# Nanobody Edits Against a Polymerase Beta Nucleotidyltransferase Domain-Containing Protein

The target is a Polymerase beta nucleotidyltransferase domain-containing protein from the Cyanobacteriota/Melainabacteria group, possibly one domain of it.

Target sequence: MKEKIQEIIKEFKNKIVPLYKTQLTNIILFGSQARGDAEDGSDIDIIIILKGKINPAEEINKCSDIISELSLKFDTVISCIFAQEDKFVNKKTPLFLNIKKEGIVL

Starting nanobody, numbered sequentially from its first residue: QVQLQESGGGLVQAGGSLRLSCAASGSTYVNSKYTWYRQAPGKQREWVATMKLFFPKEYASSVEGRFTLSRDNAKNTVYLQMNSLKPEDTAVYYCNLRTNDVDYWGQGTQVTVSS

Structure prediction before any mutation:
Amino acid sequence: MKEKIQEIIKEFKNKIVPLYKTQLTNIILFGSQARGDAEDGSDIDIIIILKGKINPAEEINKCSDIISELSLKFDTVISCIFAQEDKFVNKKTPLFLNIKKEGIVL
Amino acid sequence: QVQLQESGGGLVQAGGSLRLSCAASGSTYVNSKYTWYRQAPGKQREWVATMKLFFPKEYASSVEGRFTLSRDNAKNTVYLQMNSLKPEDTAVYYCNLRTNDVDYWGQGTQVTVSS
Repeated sequence: MKEKIQEIIKEFKNKIVPLYKTQLTNIILFGSQARGDAEDGSDIDIIIILKGKINPAEEINKCSDIISELSLKFDTVISCIFAQEDKFVNKKTPLFLNIKKEGIVL
Repeated sequence: QVQLQESGGGLVQAGGSLRLSCAASGSTYVNSKYTWYRQAPGKQREWVATMKLFFPKEYASSVEGRFTLSRDNAKNTVYLQMNSLKPEDTAVYYCNLRTNDVDYWGQGTQVTVSS
């Protein structure tokens, strides 16, 4: 994983962890950055796993300023999605299965 | 490439507590599995406890109720909290990490429980 990507992830975690505190279960990197086949300019794909019932659209809105700030600062697209822990663990969607197979715990 | 460092071992009286740490370098995958083993002198290595993300933690019957696994993702560290220690818990404790079909081992940490 490139040094630039590691720096972006570090700053992302520093802003997300305090925002969600104990509701935050995991932050997981997936996609090409996690597989190790990312090219220059590839997106950073992140899923945030939260305890309890959530509305993903509301969580995206809550994080939009953080995502925009970091994306502009590093000239890199950060793609962030959210899932309830129980749904991530129990549902067998292709996306969740791929994240479980290839994802990196941040 | 992952390096593991165990720590937290020592000498403790029966009934006491210790917390072992297993700190991992590098990236940890969602499909990674942490396992604690122990080996007393002259005995075979014994499974103690296993942690895999999103699965129930598992414990050997000899330690269940007394030992507890936990994880600090920020420190990339797994802990084994050992309470109500007995002389028969005396052993070298080893941390194993299995990730992407590769096993990584620490060098072990000595736990000695005096009666």

Every structure and every change in binding described here is computed by a model that judges predicted interfaces; none has been measured.

## p.Asn31Pro and p.Leu53Ile

In the starting nanobody, the side chain of Asn31, in CDR1, hydrogen-bonds to the backbone of the target's Lys101. Leu53, in CDR2, packs against the target's Asn26. What happens when Asn31 becomes proline and Leu53 becomes isoleucine?

Predicted binding is greatly reduced, and the starting design remains the parent. The model finds no placement it trusts, so neither new residue has contacts to report. Proline has no polar side chain to replace asparagine's hydrogen bond, which may contribute, but the two edits cannot be separated.

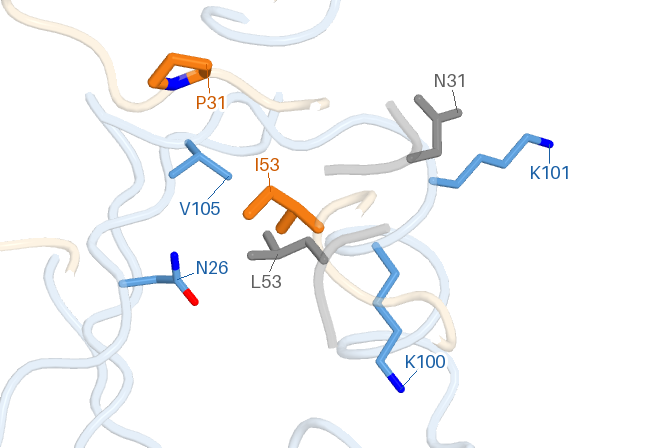
The edits p.Asn31Pro and p.Leu53Ile near target residues Asn26, Lys100, Lys101 and Val105, with the old side chains gray, the new ones orange and the target's residues blue. Throughout, dashed lines are the polar contacts of just the one model drawn; a bond that most other predictions lack is treated as absent in the text.

## p.Tyr29Gln and p.Val30His

Two neighbors in CDR1 change next. In the parent, Tyr29 packs on the target's Ile104. Val30 packs on Ile28, Lys100 and Gly103, and its backbone pairs with the backbone of Gly103. Can glutamine and histidine take over?

The model says no: predicted binding drops by a large margin, and the parent stays. The mutant has no reliable pose. One likely factor is polarity, since both edits put more polar side chains where the parent packs a ring and a small greasy group.

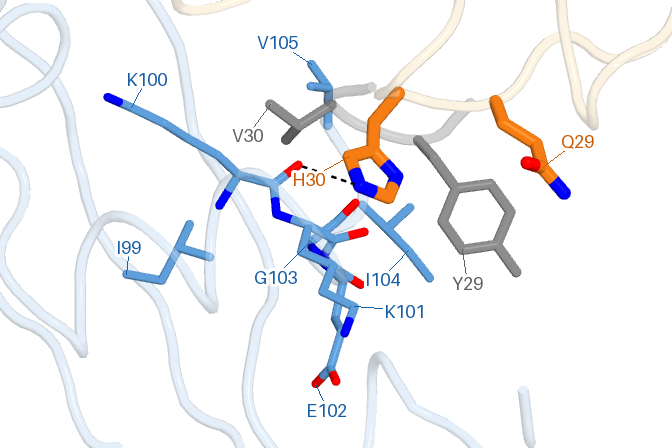
The edits p.Tyr29Gln and p.Val30His near target residues Lys100, Lys101, Gly103, Ile104 and Val105.

## p.Tyr29Ile and p.Val30Gly

The same parent residues are edited again, so the contacts at stake are Tyr29 on Ile104 and Val30 on Ile28, Lys100 and Gly103. This time position 29 stays greasy but loses its ring, while position 30 loses its side chain altogether. Is a greasy residue at 29 enough?

Not in this pairing. Predicted binding is again greatly reduced, no dependable interface emerges, and the parent is kept. Glycine has no side chain with which to replace valine's packing, a plausible part of the loss.

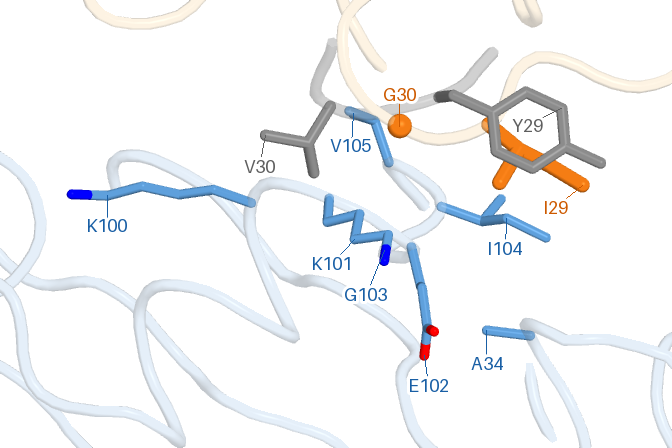
The edits p.Tyr29Ile and p.Val30Gly, laid onto the parent's pose, near target residues Lys100, Gly103, Ile104 and Val105.

## p.Tyr29Asn and p.Val30Tyr

Now the aromatic ring moves, in effect, one place along: Tyr29 becomes asparagine and Val30 becomes tyrosine. The parent's ring rests on the target's Ile104, and its valine on Ile28, Lys100 and Gly103. Does it matter which of the two positions carries the ring?

It appears to. Predicted binding falls sharply, and the parent is unchanged. The model cannot place this mutant with confidence. Tyrosine is much larger than valine and may not fit where Val30 sits, though the loss of the ring at 29 could matter as well.

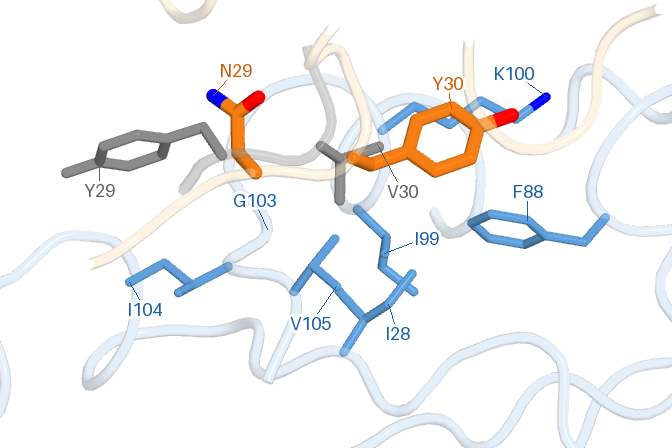
The edits p.Tyr29Asn and p.Val30Tyr near target residues Ile28, Phe88, Lys100, Gly103 and Ile104.

## p.Leu53Val and p.Phe54Tyr

Attention shifts to CDR2. Leu53 packs on the target's Asn26, and Phe54 reaches Asn26, Ile28, Glu85, Phe88 and Val89. Valine is a slightly shorter greasy residue than leucine, and tyrosine is phenylalanine with a hydroxyl group added. Are such modest edits tolerated?

Together they are not: predicted binding is greatly reduced, and the parent stands. With no trustworthy pose, the contacts cannot show which edit matters more. The added hydroxyl may sit poorly among the greasy side chains around Phe54.

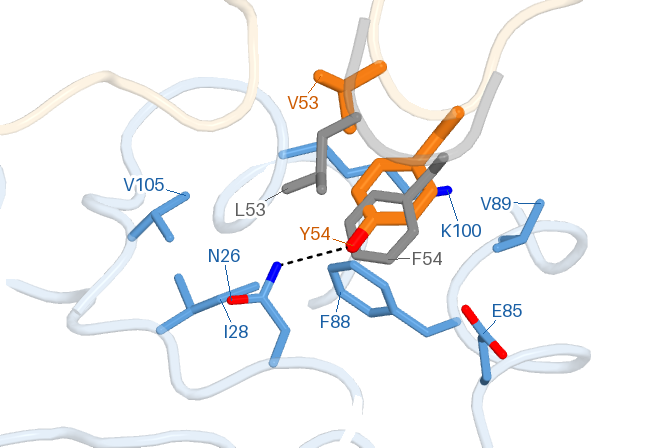
The edits p.Leu53Val and p.Phe54Tyr near target residues Asn26, Ile28, Glu85, Phe88 and Val89.

## p.Ser27Tyr and p.Lys33Glu

Ser27 lies at the start of CDR1 and packs lightly, as a small residue must, on the target's Ile104. Lys33, also in CDR1, has no lasting contact with the target. What do a tyrosine at 27 and a reversed charge at 33 do?

Predicted binding is improved, and this mutant becomes the parent. Tyr27 still packs on Ile104, now also packs on Met1, and its side chain hydrogen-bonds to the backbone of Met1. Its greater size probably explains the added reach. Glu33 still touches nothing steadily, but its share in the gain is untested.

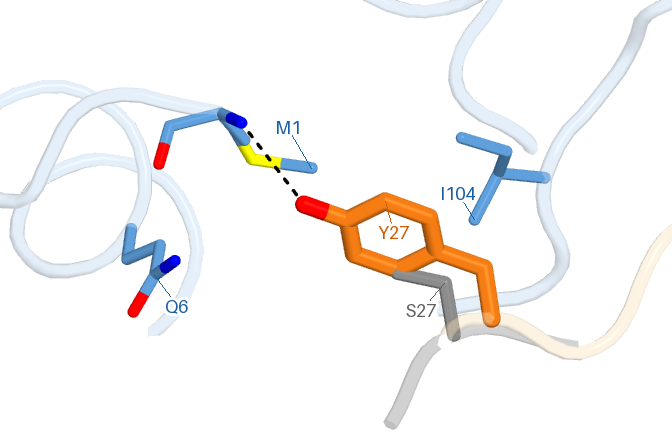
The edit p.Ser27Tyr near target residues Met1, Gln6 and Ile104.

## p.Tyr29Phe and p.Val30Ile

With Tyr27 and Glu33 in place, positions 29 and 30 are edited once more, and conservatively. Tyr29, which packs on the target's Ile104, loses only its hydroxyl. Val30, set against Ile28, Lys100 and Gly103, gains only one carbon. Is this close enough?

Predicted binding is still reduced by a large margin, so the parent is retained. No confident interface is found. Both edits keep the greasy character of the site, and the contacts do not explain why so small a change costs so much.

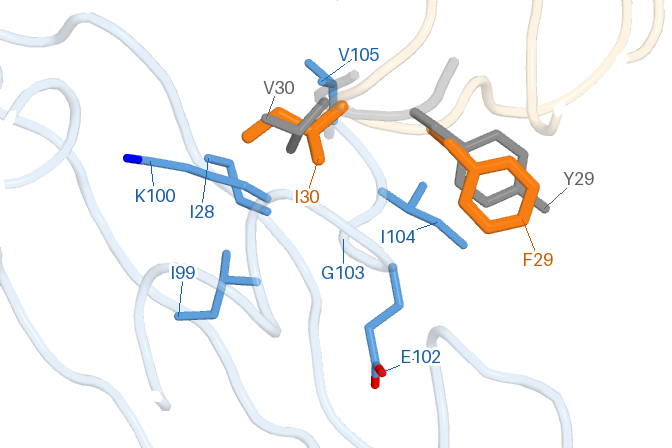
The edits p.Tyr29Phe and p.Val30Ile near target residues Ile28, Lys100, Gly103, Ile104 and Val105.

## p.Tyr29His and p.Val30Glu

The target has lysines at 100 and 101, and the parent's Val30 already packs on Lys100, as well as on Ile28 and Gly103. Tyr29 beside it packs on Ile104. Could a glutamate at 30, with histidine at 29, profit from the positive charge?

The prediction is a large reduction in binding, and the parent does not change. No reliable pose supports a salt bridge. A charged side chain is a poor substitute for valine against Ile28, which may outweigh any attraction to lysine.

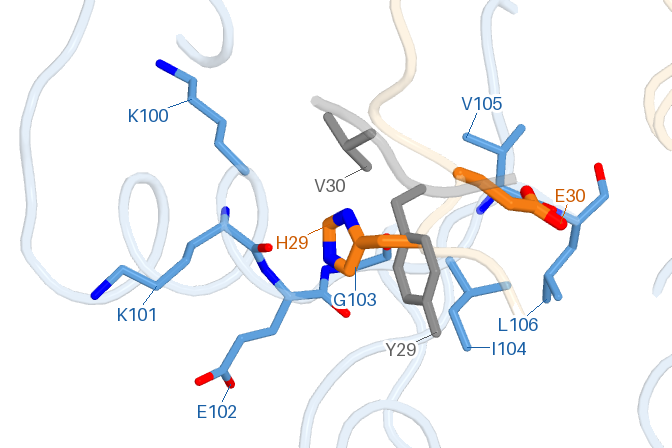
The edits p.Tyr29His and p.Val30Glu, laid onto the parent's pose, near target residues Lys100, Lys101, Gly103 and Ile104.

## p.Tyr27Lys and p.Phe54Asp

Here each edit replaces an aromatic residue with a charged one. The parent's Tyr27 packs on the target's Met1 and Ile104 and hydrogen-bonds to the backbone of Met1. Phe54 packs on Asn26, Ile28, Glu85, Phe88 and Val89. Can charge replace the rings?

Predicted binding is greatly reduced, the model offers no pose worth trusting, and the parent is kept. Aspartate at 54 would put a negative charge among greasy residues and near the target's own negative Glu85, a likely problem. How much lysine at 27 adds is unknown.

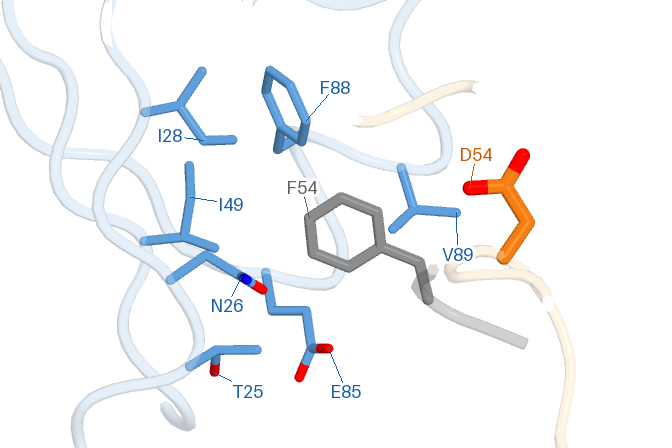
The edit p.Phe54Asp, laid onto the parent's pose, near target residues Asn26, Ile28, Glu85, Phe88 and Val89.

## p.Thr28Glu and p.Asn100Arg

Thr28, in CDR1, pairs backbone to backbone with the target's Val105 and also packs on it. Asn100, in CDR3, makes only marginal contact with the target's Lys101. What follows from glutamate at 28 and arginine at 100?

Predicted binding is much reduced, and the parent remains. Neither new residue is placed confidently. Arginine near Lys101 sets two positive charges close together, and glutamate is ill suited to packing on a valine; either could contribute.

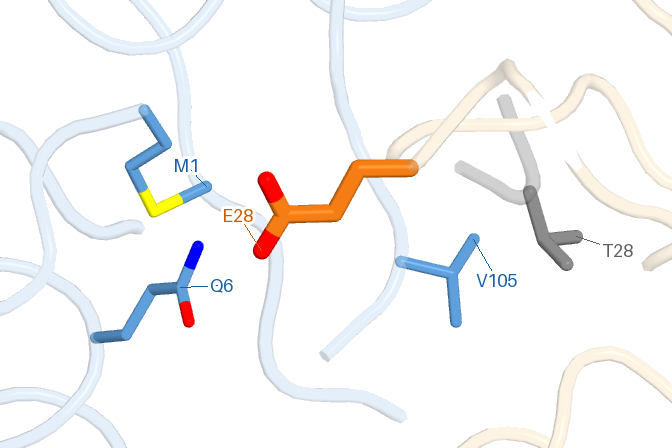
The edit p.Thr28Glu, laid onto the parent's pose, near target residues Met1, Gln6 and Val105.

## p.Thr28Trp and p.Phe55Lys

Position 28 is edited again, now to the largest side chain available. The parent's Thr28 both pairs with the backbone of the target's Val105 and packs on that residue. Phe55, in CDR2, has no steady contact. Is there room for tryptophan, and does lysine at 55 matter?

Predicted binding is improved, and the mutant becomes the parent. Trp28 keeps the backbone pairing and the packing on Val105, while Lys55 still makes no steady contact. The listed contacts are therefore the same in kind, and they do not explain the gain or assign it to either edit.

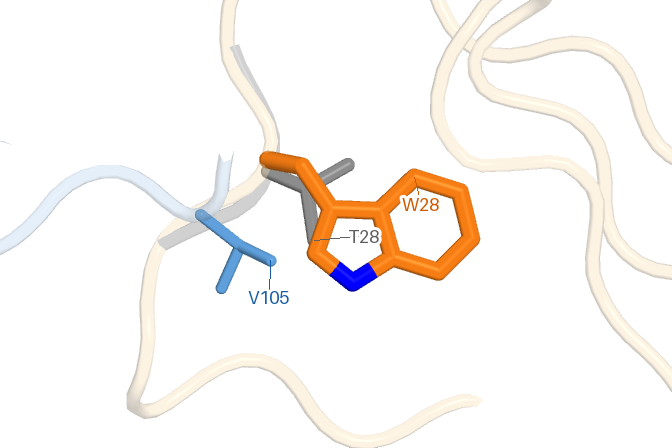
The edit p.Thr28Trp near target residue Val105.

## p.Trp28Val and p.Thr99Gln

The new tryptophan is itself replaced, by the much smaller valine. In the parent, Trp28 packs on the target's Val105 and pairs with its backbone. Thr99, in CDR3, touches nothing steadily and becomes glutamine. Does shrinking position 28 undo the previous step?

It does not: predicted binding is improved again, and this mutant is the new parent. Val28 keeps the backbone pairing but no longer packs on Val105. Asn73, in the framework, now packs there instead, perhaps because the smaller side chain leaves room. Tyr27 loses its hydrogen bond to Met1's backbone, and Gln99 gains no steady contact.

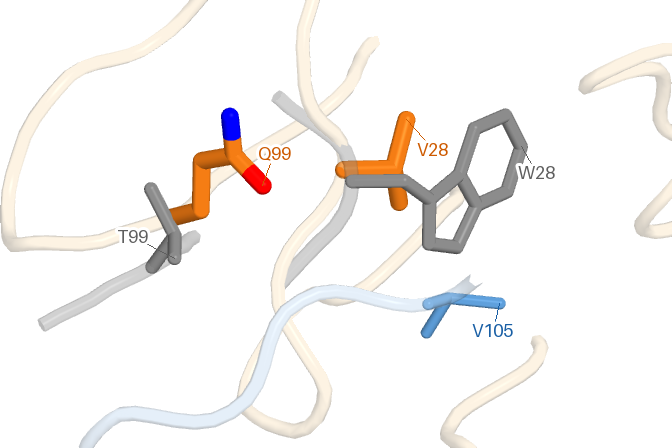
The edits p.Trp28Val and p.Thr99Gln near target residue Val105.

## p.Tyr27Phe and p.Phe54Tyr

One hydroxyl is removed and another added. In the current parent, Tyr27 packs on the target's Met1 and Ile104 and hydrogen-bonds to Gln6. Phe54 packs on Asn26, Glu85, Phe88 and Val89. Does the exchange balance out?

Predicted binding is reduced, though less drastically than in many earlier mutants, and the parent stays. Phe27 keeps its packing but, without a hydroxyl, cannot keep the bond to Gln6. Tyr54 gains a hydrogen bond to Asn26 and still packs on Phe88 and Val89, but its packing on Asn26 and Glu85 is gone, as is Leu53's on Asn26. The new bond seems not to repay these losses.

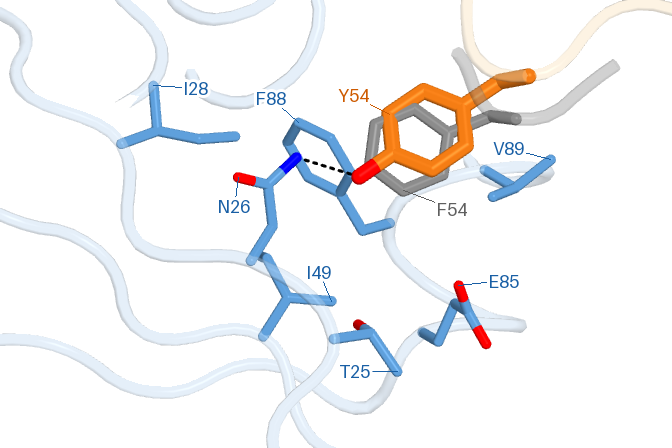
The edit p.Phe54Tyr near target residues Asn26, Ile28, Glu85, Phe88 and Val89.

## p.Phe54Tyr and p.Arg98Glu

Tyrosine at 54 returns, now with Tyr27 intact. The parent's Phe54 packs on the target's Asn26, Glu85, Phe88 and Val89. Arg98, in CDR3, has no steady contact, and its charge is reversed. Does the pairing fare differently?

Predicted binding is greatly reduced, and the parent is kept. Tyr54 makes the same contacts as before, Leu53 again lets go of Asn26, and Asn73 gains a hydrogen bond to Asn26. Glu98 touches nothing steadily, so the contacts do not explain the size of the drop.

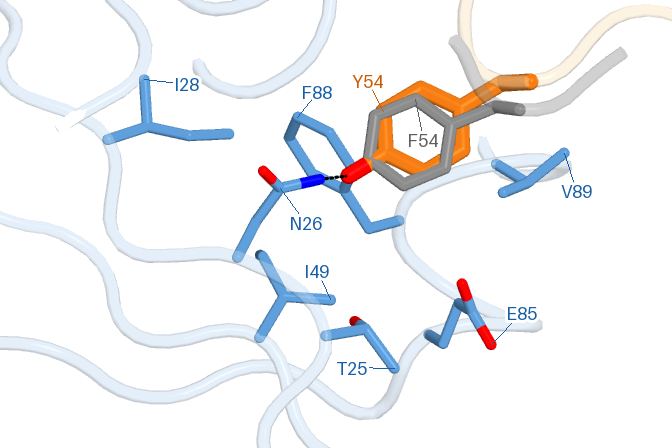
The edit p.Phe54Tyr near target residues Thr25, Asn26, Glu85, Phe88 and Val89.

## p.Val28Leu and p.Val30Ile

Each of two CDR1 valines grows by a single carbon. In the parent, Val28 pairs with the backbone of the target's Val105. Val30 does the same with Gly103 and packs on Ile28, Lys100 and Gly103. Is a little extra bulk acceptable?

Predicted binding is greatly reduced, with no confident pose for the mutant, and the parent holds. Slight crowding is possible, but no contacts are available to test that idea.

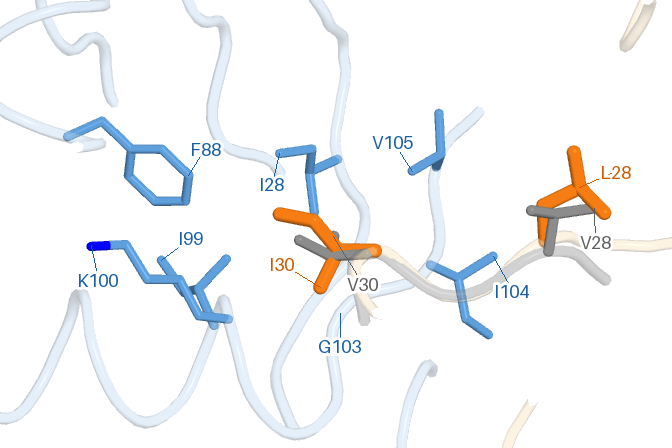
The edits p.Val28Leu and p.Val30Ile near target residues Ile28, Lys100, Gly103, Ile104 and Val105.

## p.Val28Tyr and p.Val30Tyr

The same two valines now both become tyrosine. At stake are the backbone pairings with the target's Val105 and Gly103, and Val30's packing on Ile28, Lys100 and Gly103. Can large rings succeed here?

Predicted binding is greatly reduced, and the parent is not replaced, even though both backbone pairings survive. Tyr28 packs on Val105, and Tyr30 adds Phe88 but loses its packing on Gly103. Asn73 also loses Val105, perhaps crowded out by the larger Tyr28. Keeping most contacts is evidently not sufficient.

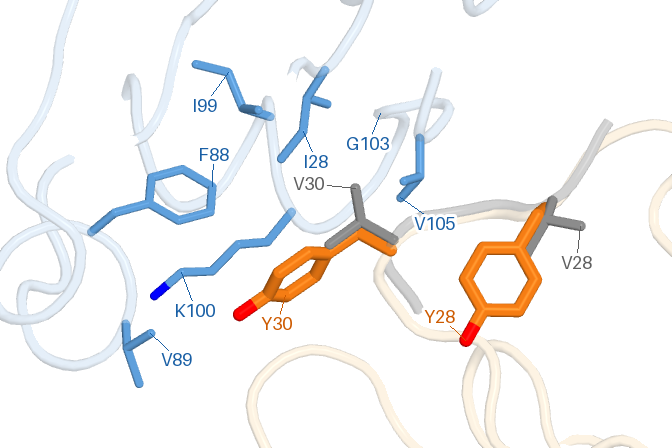
The edits p.Val28Tyr and p.Val30Tyr near target residues Ile28, Phe88, Lys100, Gly103 and Val105.

## The best design

The overall best is the mutant that brought in Val28 and Gln99. Relative to the start it carries Tyr27, Val28, Glu33, Lys55 and Gln99. Its predicted binding is greatly improved over the starting design, and the model is moderately confident in its interface.

Best nanobody: QVQLQESGGGLVQAGGSLRLSCAASGYVYVNSEYTWYRQAPGKQREWVATMKLFKPKEYASSVEGRFTLSRDNAKNTVYLQMNSLKPEDTAVYYCNLRQNDVDYWGQGTQVTVSS

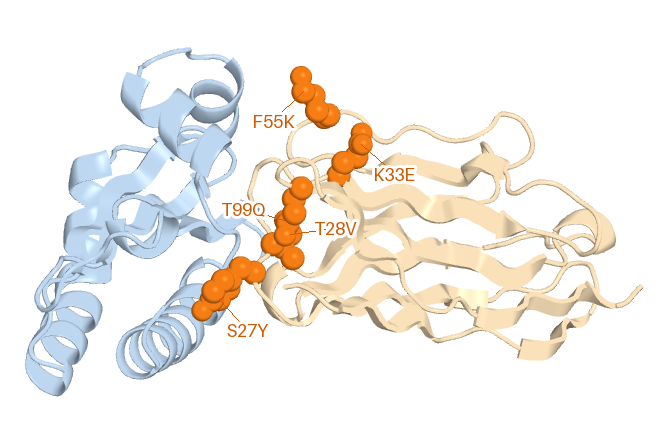
The whole final complex, with the target pale blue, the binder pale orange and the side chains that differ from the start shown as orange spheres.

## What this target wants from a binder

The predictions favor a binder that lays CDR1 along the target's tail, residues 100 to 105, and sets a CDR2 ring against Asn26, Glu85, Phe88 and Val89.

At position 27 they favor tyrosine, which combines packing on Met1 and Ile104 with a hydrogen bond. At 28, valine is best so far and tryptophan also served, while glutamate, leucine and tyrosine appeared only in poor mutants; size alone is therefore not the rule. At 30, valine is the safest choice, since glycine, isoleucine, histidine, glutamate and tyrosine all accompanied large losses. Tyr29 is best kept, although it was only ever edited together with Val30. Asn31 and Leu53 also look worth keeping, on thinner evidence. At 54, the predictions favor plain phenylalanine over tyrosine or aspartate.

What to avoid is charge in the greasy contacts at 28, 30 and 54, and the assumption that a similar side chain, or a preserved contact, will be enough. Because every mutant carried two edits, these lessons belong to combinations first and to single residues only tentatively.